# Mutations at the interface of a nanobody and an iclR-type HTH protein

The target was the HTH iclR-type domain-containing protein of Oceanibaculum pacificum.

Target sequence: MVFHRAMSNALIPTLRAILTDLATERRTIPYLELALAAGMTPPHTIHRLTEALEQMIREDHAANRPLLAALATRKAGDMPGRGFFLLLAELGRYDGSPDGADAARHHAALLHEAFDHWGKP

Starting nanobody, numbered sequentially along its chain: QVKLQESGGGLVQPGGSLRLSCASSVPRMRLYTMGWYRQAPGKQRELVAGIVGFGPPTYADSVKGRFTISRDDAKNTVFLQMNSLTTEDTAVYYCNAKRIYSRGGDDYWGQGTQVTVSS

Predicted starting complex, target first:
Amino acid sequence: MVFHRAMSNALIPTLRAILTDLATERRTIPYLELALAAGMTPPHTIHRLTEALEQMIREDHAANRPLLAALATRKAGDMPGRGFFLLLAELGRYDGSPDGADAARHHAALLHEAFDHWGKP
Amino acid sequence: QVKLQESGGGLVQPGGSLRLSCASSVPRMRLYTMGWYRQAPGKQRELVAGIVGFGPPTYADSVKGRFTISRDDAKNTVFLQMNSLTTEDTAVYYCNAKRIYSRGGDDYWGQGTQVTVSS
């Protein structure tokens, strides 16, 4: 409990700094590389990362701003994992399949919005 | 054009200390793994210390506890504090910047600075 809470308090600001820097370059990053850059160490690194990214999605959604977490993807040149789209469906921001062409098209639009908003100098 | 410029090398007695600096022109240094490498005569270049993003520093076993890598993102500069130097630390020390999640072409090297530990 305490260990996870302490990681959450430091992790999200760190992830926002990294992803904002990447937005200025209009580039995405795979989950593993993001976790490494954020200084995360085992155990359950990817699980803890995706929990933090989901919290960031909820924060950005509540603030009515583009989703910075859209920059994090499964692998090079890919889109976020299925959980990203399932959360977006929960939030009423996407009503299609969590994979496939519709998900990819929606992600591209979200990414463009995030780059434009967060990547401003 | 990206440039890395090392400084702070020199001649020092065993047990002494030196602080190396690497002035960098890479944009947004947090997006790079910044590293110090060294190469002694007749040896292959080896990693000494590295730091990426907000992660903890990493060190070669031979320098742990004696060397400290740090960085100042505002000055775009990376440092290597070298304490308790021995003759085995004599080498040319190179600064390196490698972009996190590189798509190629984003691996940069400085010209090197000589460190000589001698009585």
């Amino acid at each position: 409990m305490v260990f996870h809470r302490a990681m959450s308090n430091a992790l999200i600001p760190t992830l926002r700094a990294i992803l904002t820097d990447l937005a200025t370059e209009r580039r995405t990053i795979p989950y593993l590389e993001l976790a490494l850059a954020a200084g995360m160490t085992p155990p359950h690194t990817i699980h803890r990362l995706t929990e933090a990214l989901e919290q960031m999605i909820r924060e950005d959604h509540a603030a009515n701003r583009p989703l910075l977490a859209a920059l994090a993807t499964r692998k090079a040149g890919d889109m976020p994992g299925r959980g990203f789209f399932l959360l977006l469906a929960e939030l009423g921001r996407y009503d299609g399949s969590p994979d496939g062409a519709d998900a990819a098209r929606h992600h591209a639009a979200l990414l463009h919005e995030a780059f434009d908003h967060w990547g401003k100098p | 054009q990206v440039k890395l410029q090392e400084s702070g090398g020199g001649l020092v007695q065993p047990g002494g200390s030196l602080r190396l600096s690497c002035a960098s022109s890479v944009p947004r240094m947090r997006l790079y793994t910044m590293g110090w490498y060294r190469q002694a005569p007749g040896k292959q270049r080896e990693l000494v210390a590295g730091i990426v993003g907000f992660g903890p520093p990493t060190y070669a076993d031979s320098v742990k506890g004696r060397f400290t890598i740090s960085r100042d993102d505002a000055k775009n500069t990376v440092f290597l504090q070298m304490n308790s130097l021995t003759t085995e630390d004599t080498a040319v020390y190179y600064c390196n910047a490698k972009r996190i999640y590189s798509r190629g072409g984003d691996d940069y090297w400085g010209q090197g600075t000589q460190v000589t530990v001698s009585s």

All structures and effects on binding were computed rather than measured, and may be mistaken.

## The three binder loops

For the first mutant, Gly55Ala in CDR2, predicted binding to the target deteriorated. Neither it nor the starting design had a reliable pose, so no contact could explain the difference.

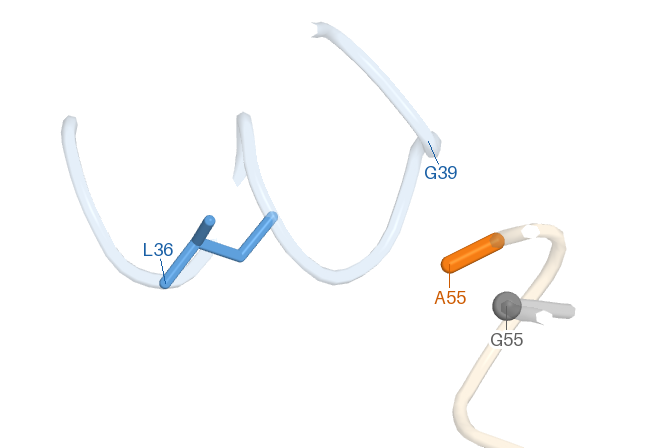
Gly55Ala near target Leu36 and Gly39, with the old side chain in gray, the new in orange and target residues in blue. These views use one predicted model apiece and draw its polar contacts as dashes; the text follows the consensus of the predictions, so the two can differ.

Relative to the incumbent, still the starting design, Tyr101His with Ser102Glu made the modelled interaction weaker. These CDR3 mutations supplied a smaller ring and a negative charge, but the binder's placement remained uncertain.

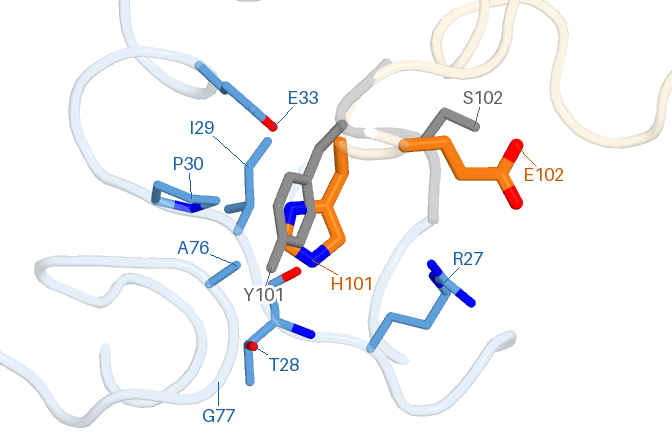
Tyr101His and Ser102Glu with target residues including Arg27, Thr28, Ile29 and Glu33.

Introduced together, Arg28Asn in CDR1 and Ile100Leu in CDR3 impaired predicted binding. One removed a positive charge and the other moved a hydrophobic branch, but without a settled pose neither could be linked to the decline.

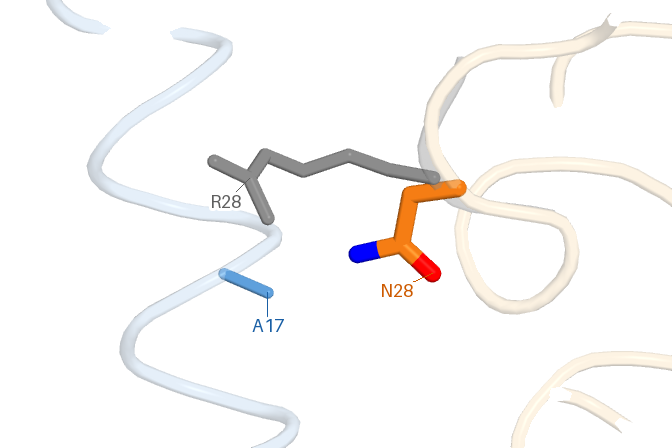
Arg28Asn near target Ala17, with the old binder laid onto the new pose.

The computed effect of Pro56Tyr, judged against the incumbent, was a reduction in binding. Replacing a rigid CDR2 proline with a large aromatic residue again left no dependable contacts to interpret.

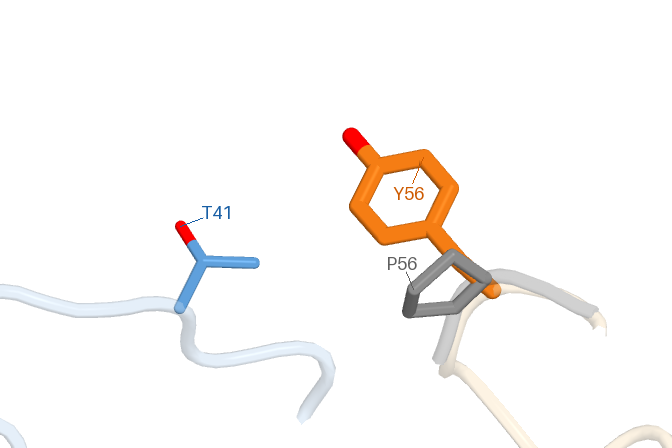
Pro56Tyr near target Thr41, with the old binder superimposed on the new pose.

The next mutant combined Met29Leu in CDR1 with Tyr101Ala in CDR3, and the predicted outcome was an improvement. A defined pose emerged, in which Ala101 packed against target Ile29 while its backbone hydrogen-bonded to target Arg27 and Glu33. The binder's Leu29 made no lasting contact. Removing the bulky ring may have let CDR3 approach the target, although neither mutation was tested alone. Both were carried forward.

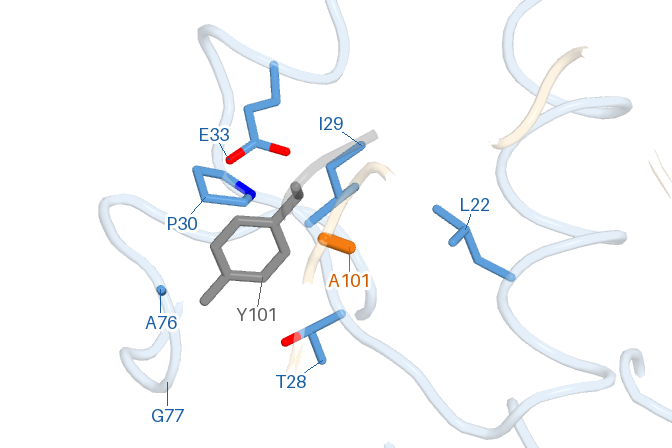
Tyr101Ala among target residues including Thr28, Ile29, Pro30 and Glu33.

## Positions 99, 100 and 31

The Arg99Tyr mutant's predicted engagement with the target intensified greatly. In CDR3, Arg99 had formed a salt bridge with target Glu25, but had also lain against the like-charged target Arg27. Tyrosine hydrogen-bonded to Glu25 and packed against both residues, probably preserving a polar link while relieving repulsion.

The surrounding contacts shifted too. Binder Val52 met target Ala37, and Ser102 formed a backbone hydrogen bond with the backbone of target Thr28, while Ala101 exchanged its earlier contacts for packing against Arg27. This mutant became the incumbent.

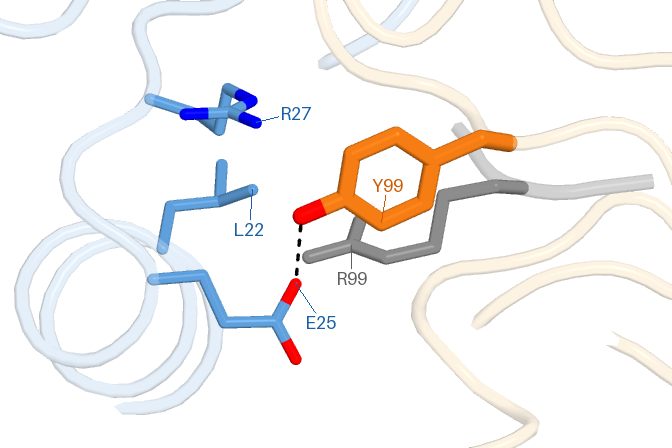
Arg99Tyr beside target Leu22, Glu25 and Arg27.

For the mutant carrying Leu31Pro and Ile100Trp, modelled binding deteriorated sharply. Leu31 in CDR1 had rested on target Asp21 and Leu22, and Ile100 on target Ile29, but the mutant had no reliable pose. Proline may have distorted its loop, or tryptophan may have been too large; the pairing did not distinguish these possibilities.

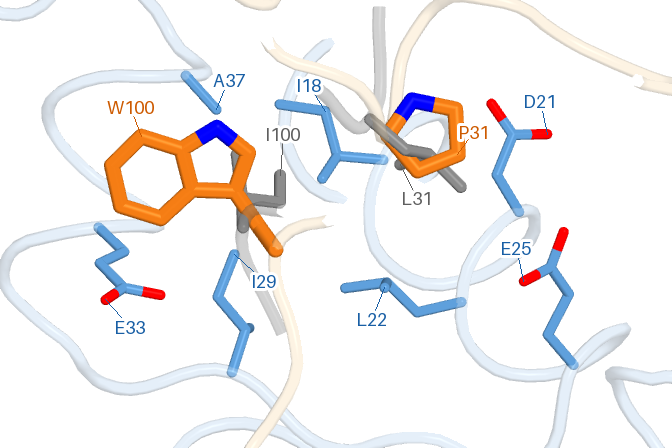
Leu31Pro and Ile100Trp with target residues including Asp21, Leu22 and Ile29.

Relative to the incumbent, Leu31Phe alone made the predicted interaction far weaker. The pose again became uncertain, this time from a single mutation. Since phenylalanine is also hydrophobic, the site at target Asp21 and Leu22 probably required the particular size and shape of leucine.

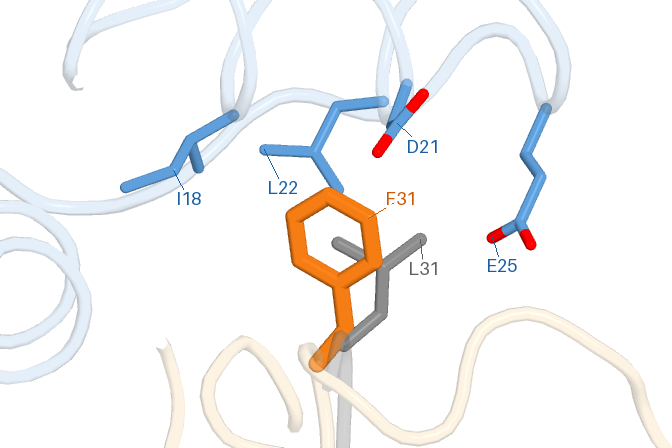
Leu31Phe facing target Ile18, Asp21, Leu22 and Glu25.

## The CDR3 tip and the CDR2 edge

Swapped into the incumbent, Ser102Ile impaired computed binding. Serine had hydrogen-bonded to the backbone of target Thr28 through both its side chain and its own backbone, and had packed against target Pro30. Isoleucine only packed against target Arg27. Binder Phe54 gained contact with target Ala17, but Val52 and Ala101 lost their packing. A bulky nonpolar side chain seemed poorly suited to this polar stretch of the target.

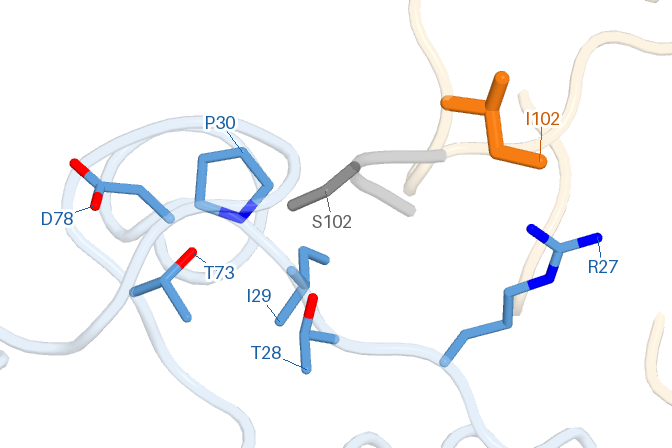
Ser102Ile beside target residues including Arg27, Thr28 and Pro30.

The predicted effect of Gly55Ala, now judged against an incumbent with a defined pose, was an improvement. Like glycine, alanine only grazed target Leu36, Ala37 and Gly39. The differences lay elsewhere: binder Leu31 gained packing with target Glu25, Phe54 with Ala17, and Arg103 with Pro30. Meanwhile, Ala101 lost its packing against Arg27, and Ser102 its hydrogen bonds to Thr28.

Alanine restricts backbone freedom and may have adjusted how the binder sat. The same mutation had been unfavorable in the starting design, so its value apparently depended on the surrounding sequence. It was retained.

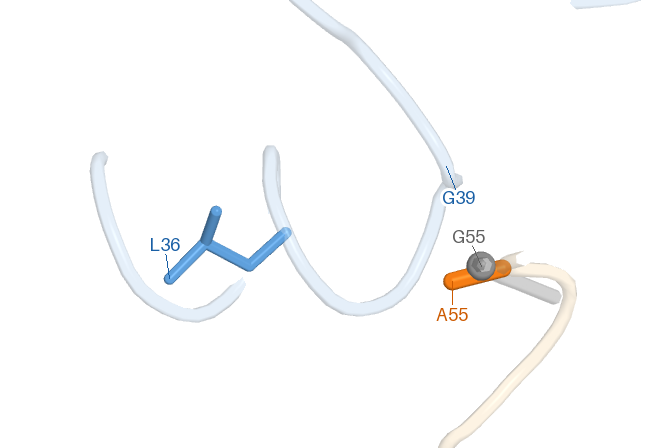
Gly55Ala next to target Leu36 and Gly39.

Leu31Met and Arg103Tyr were then introduced together, and the outcome was a steep decline in predicted binding. Leu31 had packed against target Asp21, Leu22 and Glu25. Arg103 had lain on target Pro30, hydrogen-bonded to the Lys75 backbone and formed a salt bridge with Asp78. The mutant had no dependable pose. Either the loss of leucine's branched shape or that of arginine's charge and reach could have been responsible.

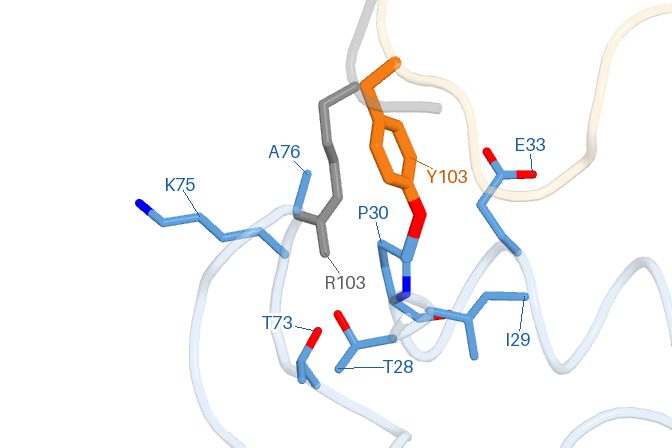
Arg103Tyr among target residues including Pro30, Thr73 and Lys75.

The Ser102Asp mutant's engagement with the target likely remained steady. Aspartate, like serine in the incumbent, merely brushed target Arg27, perhaps being too short to form a salt bridge. Binder Arg103 lost its Pro30 packing and Asp78 salt bridge with little apparent cost, which the contacts did not explain. The mutation was not kept.

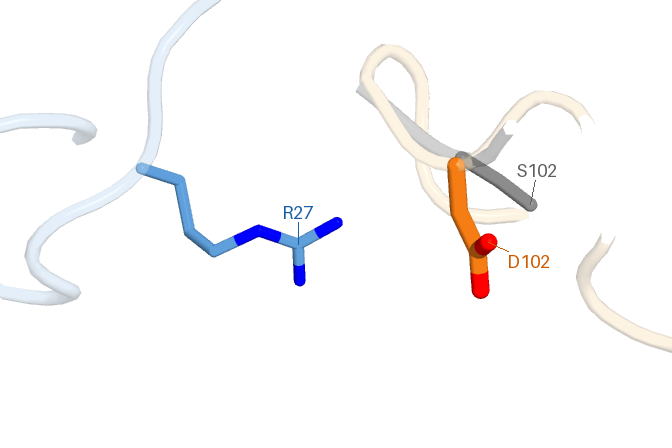
Ser102Asp near target Arg27.

## CDR3 along the target's Arg27 loop

For the mutant combining Tyr99His and Ser102Glu, binding to the target probably improved. Histidine kept the hydrogen bond to target Glu25 and the packing against target Arg27, although it no longer packed against Glu25. Glutamate, one carbon longer than aspartate, formed a salt bridge with Arg27. Binder Ala101 regained its Arg27 packing, and Arg103 added a hydrogen bond to target Thr28 and packing against Asp78.

The salt bridge was a plausible source of the gain, but Ser102Glu was never isolated, and it had earlier belonged to an unfavorable pair in the starting design. Both mutations entered the incumbent.

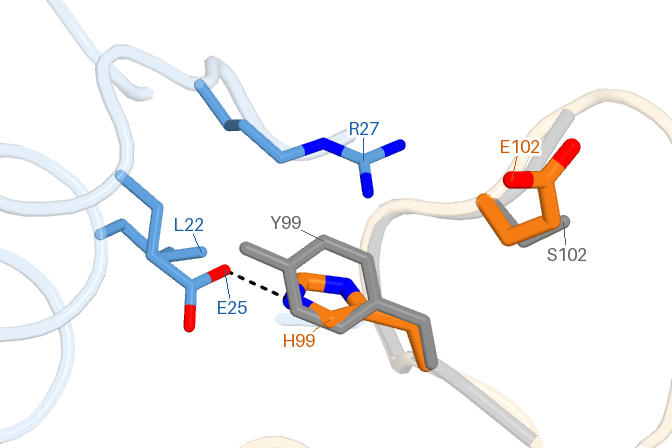
Tyr99His and Ser102Glu with target Leu22, Glu25 and Arg27.

Relative to the incumbent, restoring the original residues through His99Arg and Ala101Tyr made the modelled interaction weaker. Arginine held no stable contact where histidine had linked target Glu25 and Arg27. Tyrosine packed against target Leu22 and Arg27, but lacked alanine's Ile29 packing and backbone hydrogen bond to Arg27. Binder Leu31 also lost contact with Glu25, Val52 with Ala37, and Arg103 its hydrogen bond to Thr28. Charge repulsion at 99 and crowding at 101 would both fit the earlier mutants, though their shares could not be separated.

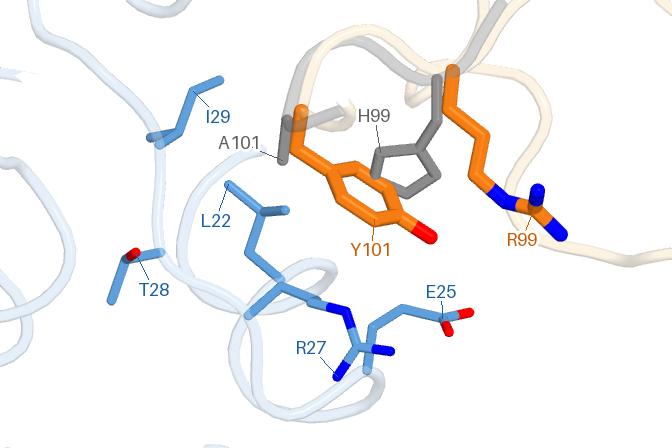
His99Arg and Ala101Tyr with target residues including Leu22, Glu25, Arg27 and Ile29.

Placed in the incumbent, Glu102Ser with Arg103Asn impaired predicted binding. Serine gave up the salt bridge to target Arg27. Asparagine only packed against target Ala76, whereas arginine had reached Thr28, Pro30, Thr73, Lys75 and Asp78. In CDR1, binder Arg28 shifted its packing from target Glu25 to Thr24. The short, neutral replacements probably could not span the distances covered by the long, charged side chains.

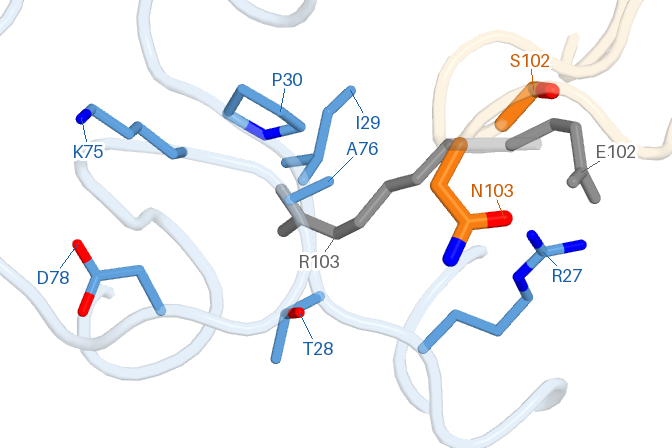
Glu102Ser and Arg103Asn with target residues including Arg27, Thr28, Ala76 and Asp78.

The computed effect of Ile100Val, judged against the incumbent, was essentially neutral. Valine packed against target Ile29 as isoleucine had, suggesting that the extra carbon contributed little. Isoleucine was kept.

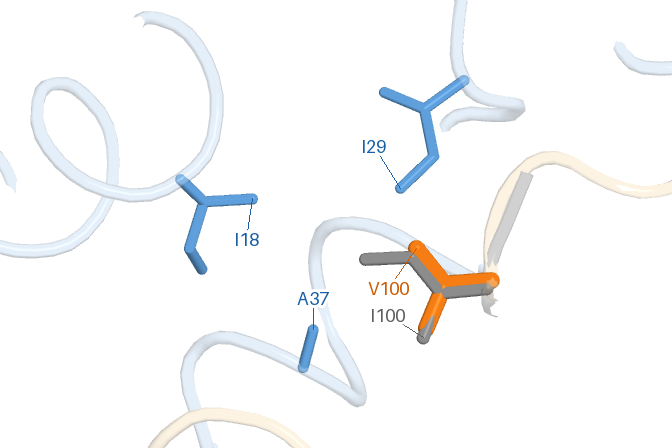
Ile100Val among target Ile18, Ile29 and Ala37.

## The assembled interface

The best design carried Met29Leu, Gly55Ala, Arg99His, Tyr101Ala and Ser102Glu. Its predicted binding was far better than that of the starting nanobody, and its interface was modelled with confidence.

Final sequence: QVKLQESGGGLVQPGGSLRLSCASSVPRLRLYTMGWYRQAPGKQRELVAGIVGFAPPTYADSVKGRFTISRDDAKNTVFLQMNSLTTEDTAVYYCNAKHIAERGGDDYWGQGTQVTVSS

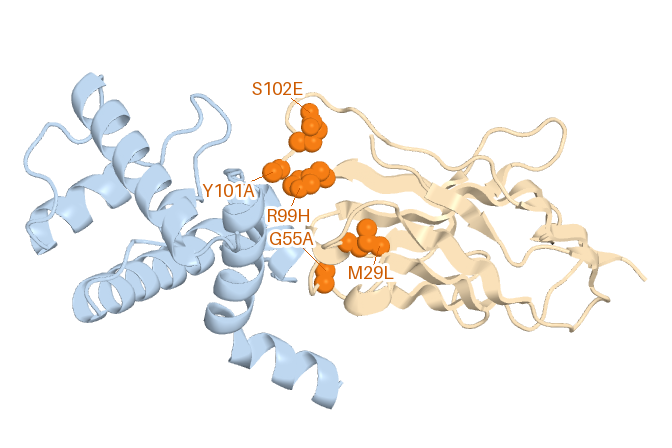
The final complex, with the target in pale blue, the binder in pale orange and side chains that differ from the start as orange spheres.

Against the target's helices, the predictions favored leucine at binder position 31, packed on Asp21, Leu22 and Glu25. Beside it, binder Arg28 and Arg30 formed salt bridges with target Glu25 and Asp21, respectively. In CDR2, Val52 covered target Ala37, while Phe54 packed on Thr14, Ala17 and Ile18 and made a backbone hydrogen bond with Ala37. These four supporting residues were never varied singly. Alanine at 55 helped only once the other gains were in place.

In CDR3, the predictions favored a hydrogen-bonding ring at 99, histidine or tyrosine, between target Glu25 and Arg27, followed by isoleucine or valine at 100 against target Ile29. Paired mutations pointed to a small residue at 101, glutamate at 102 to reach target Arg27, and arginine at 103 to reach Asp78 and the neighboring loops. The clearest things to avoid were a positive charge at 99, a bulky nonpolar residue at 102, and replacing Leu31, particularly with phenylalanine.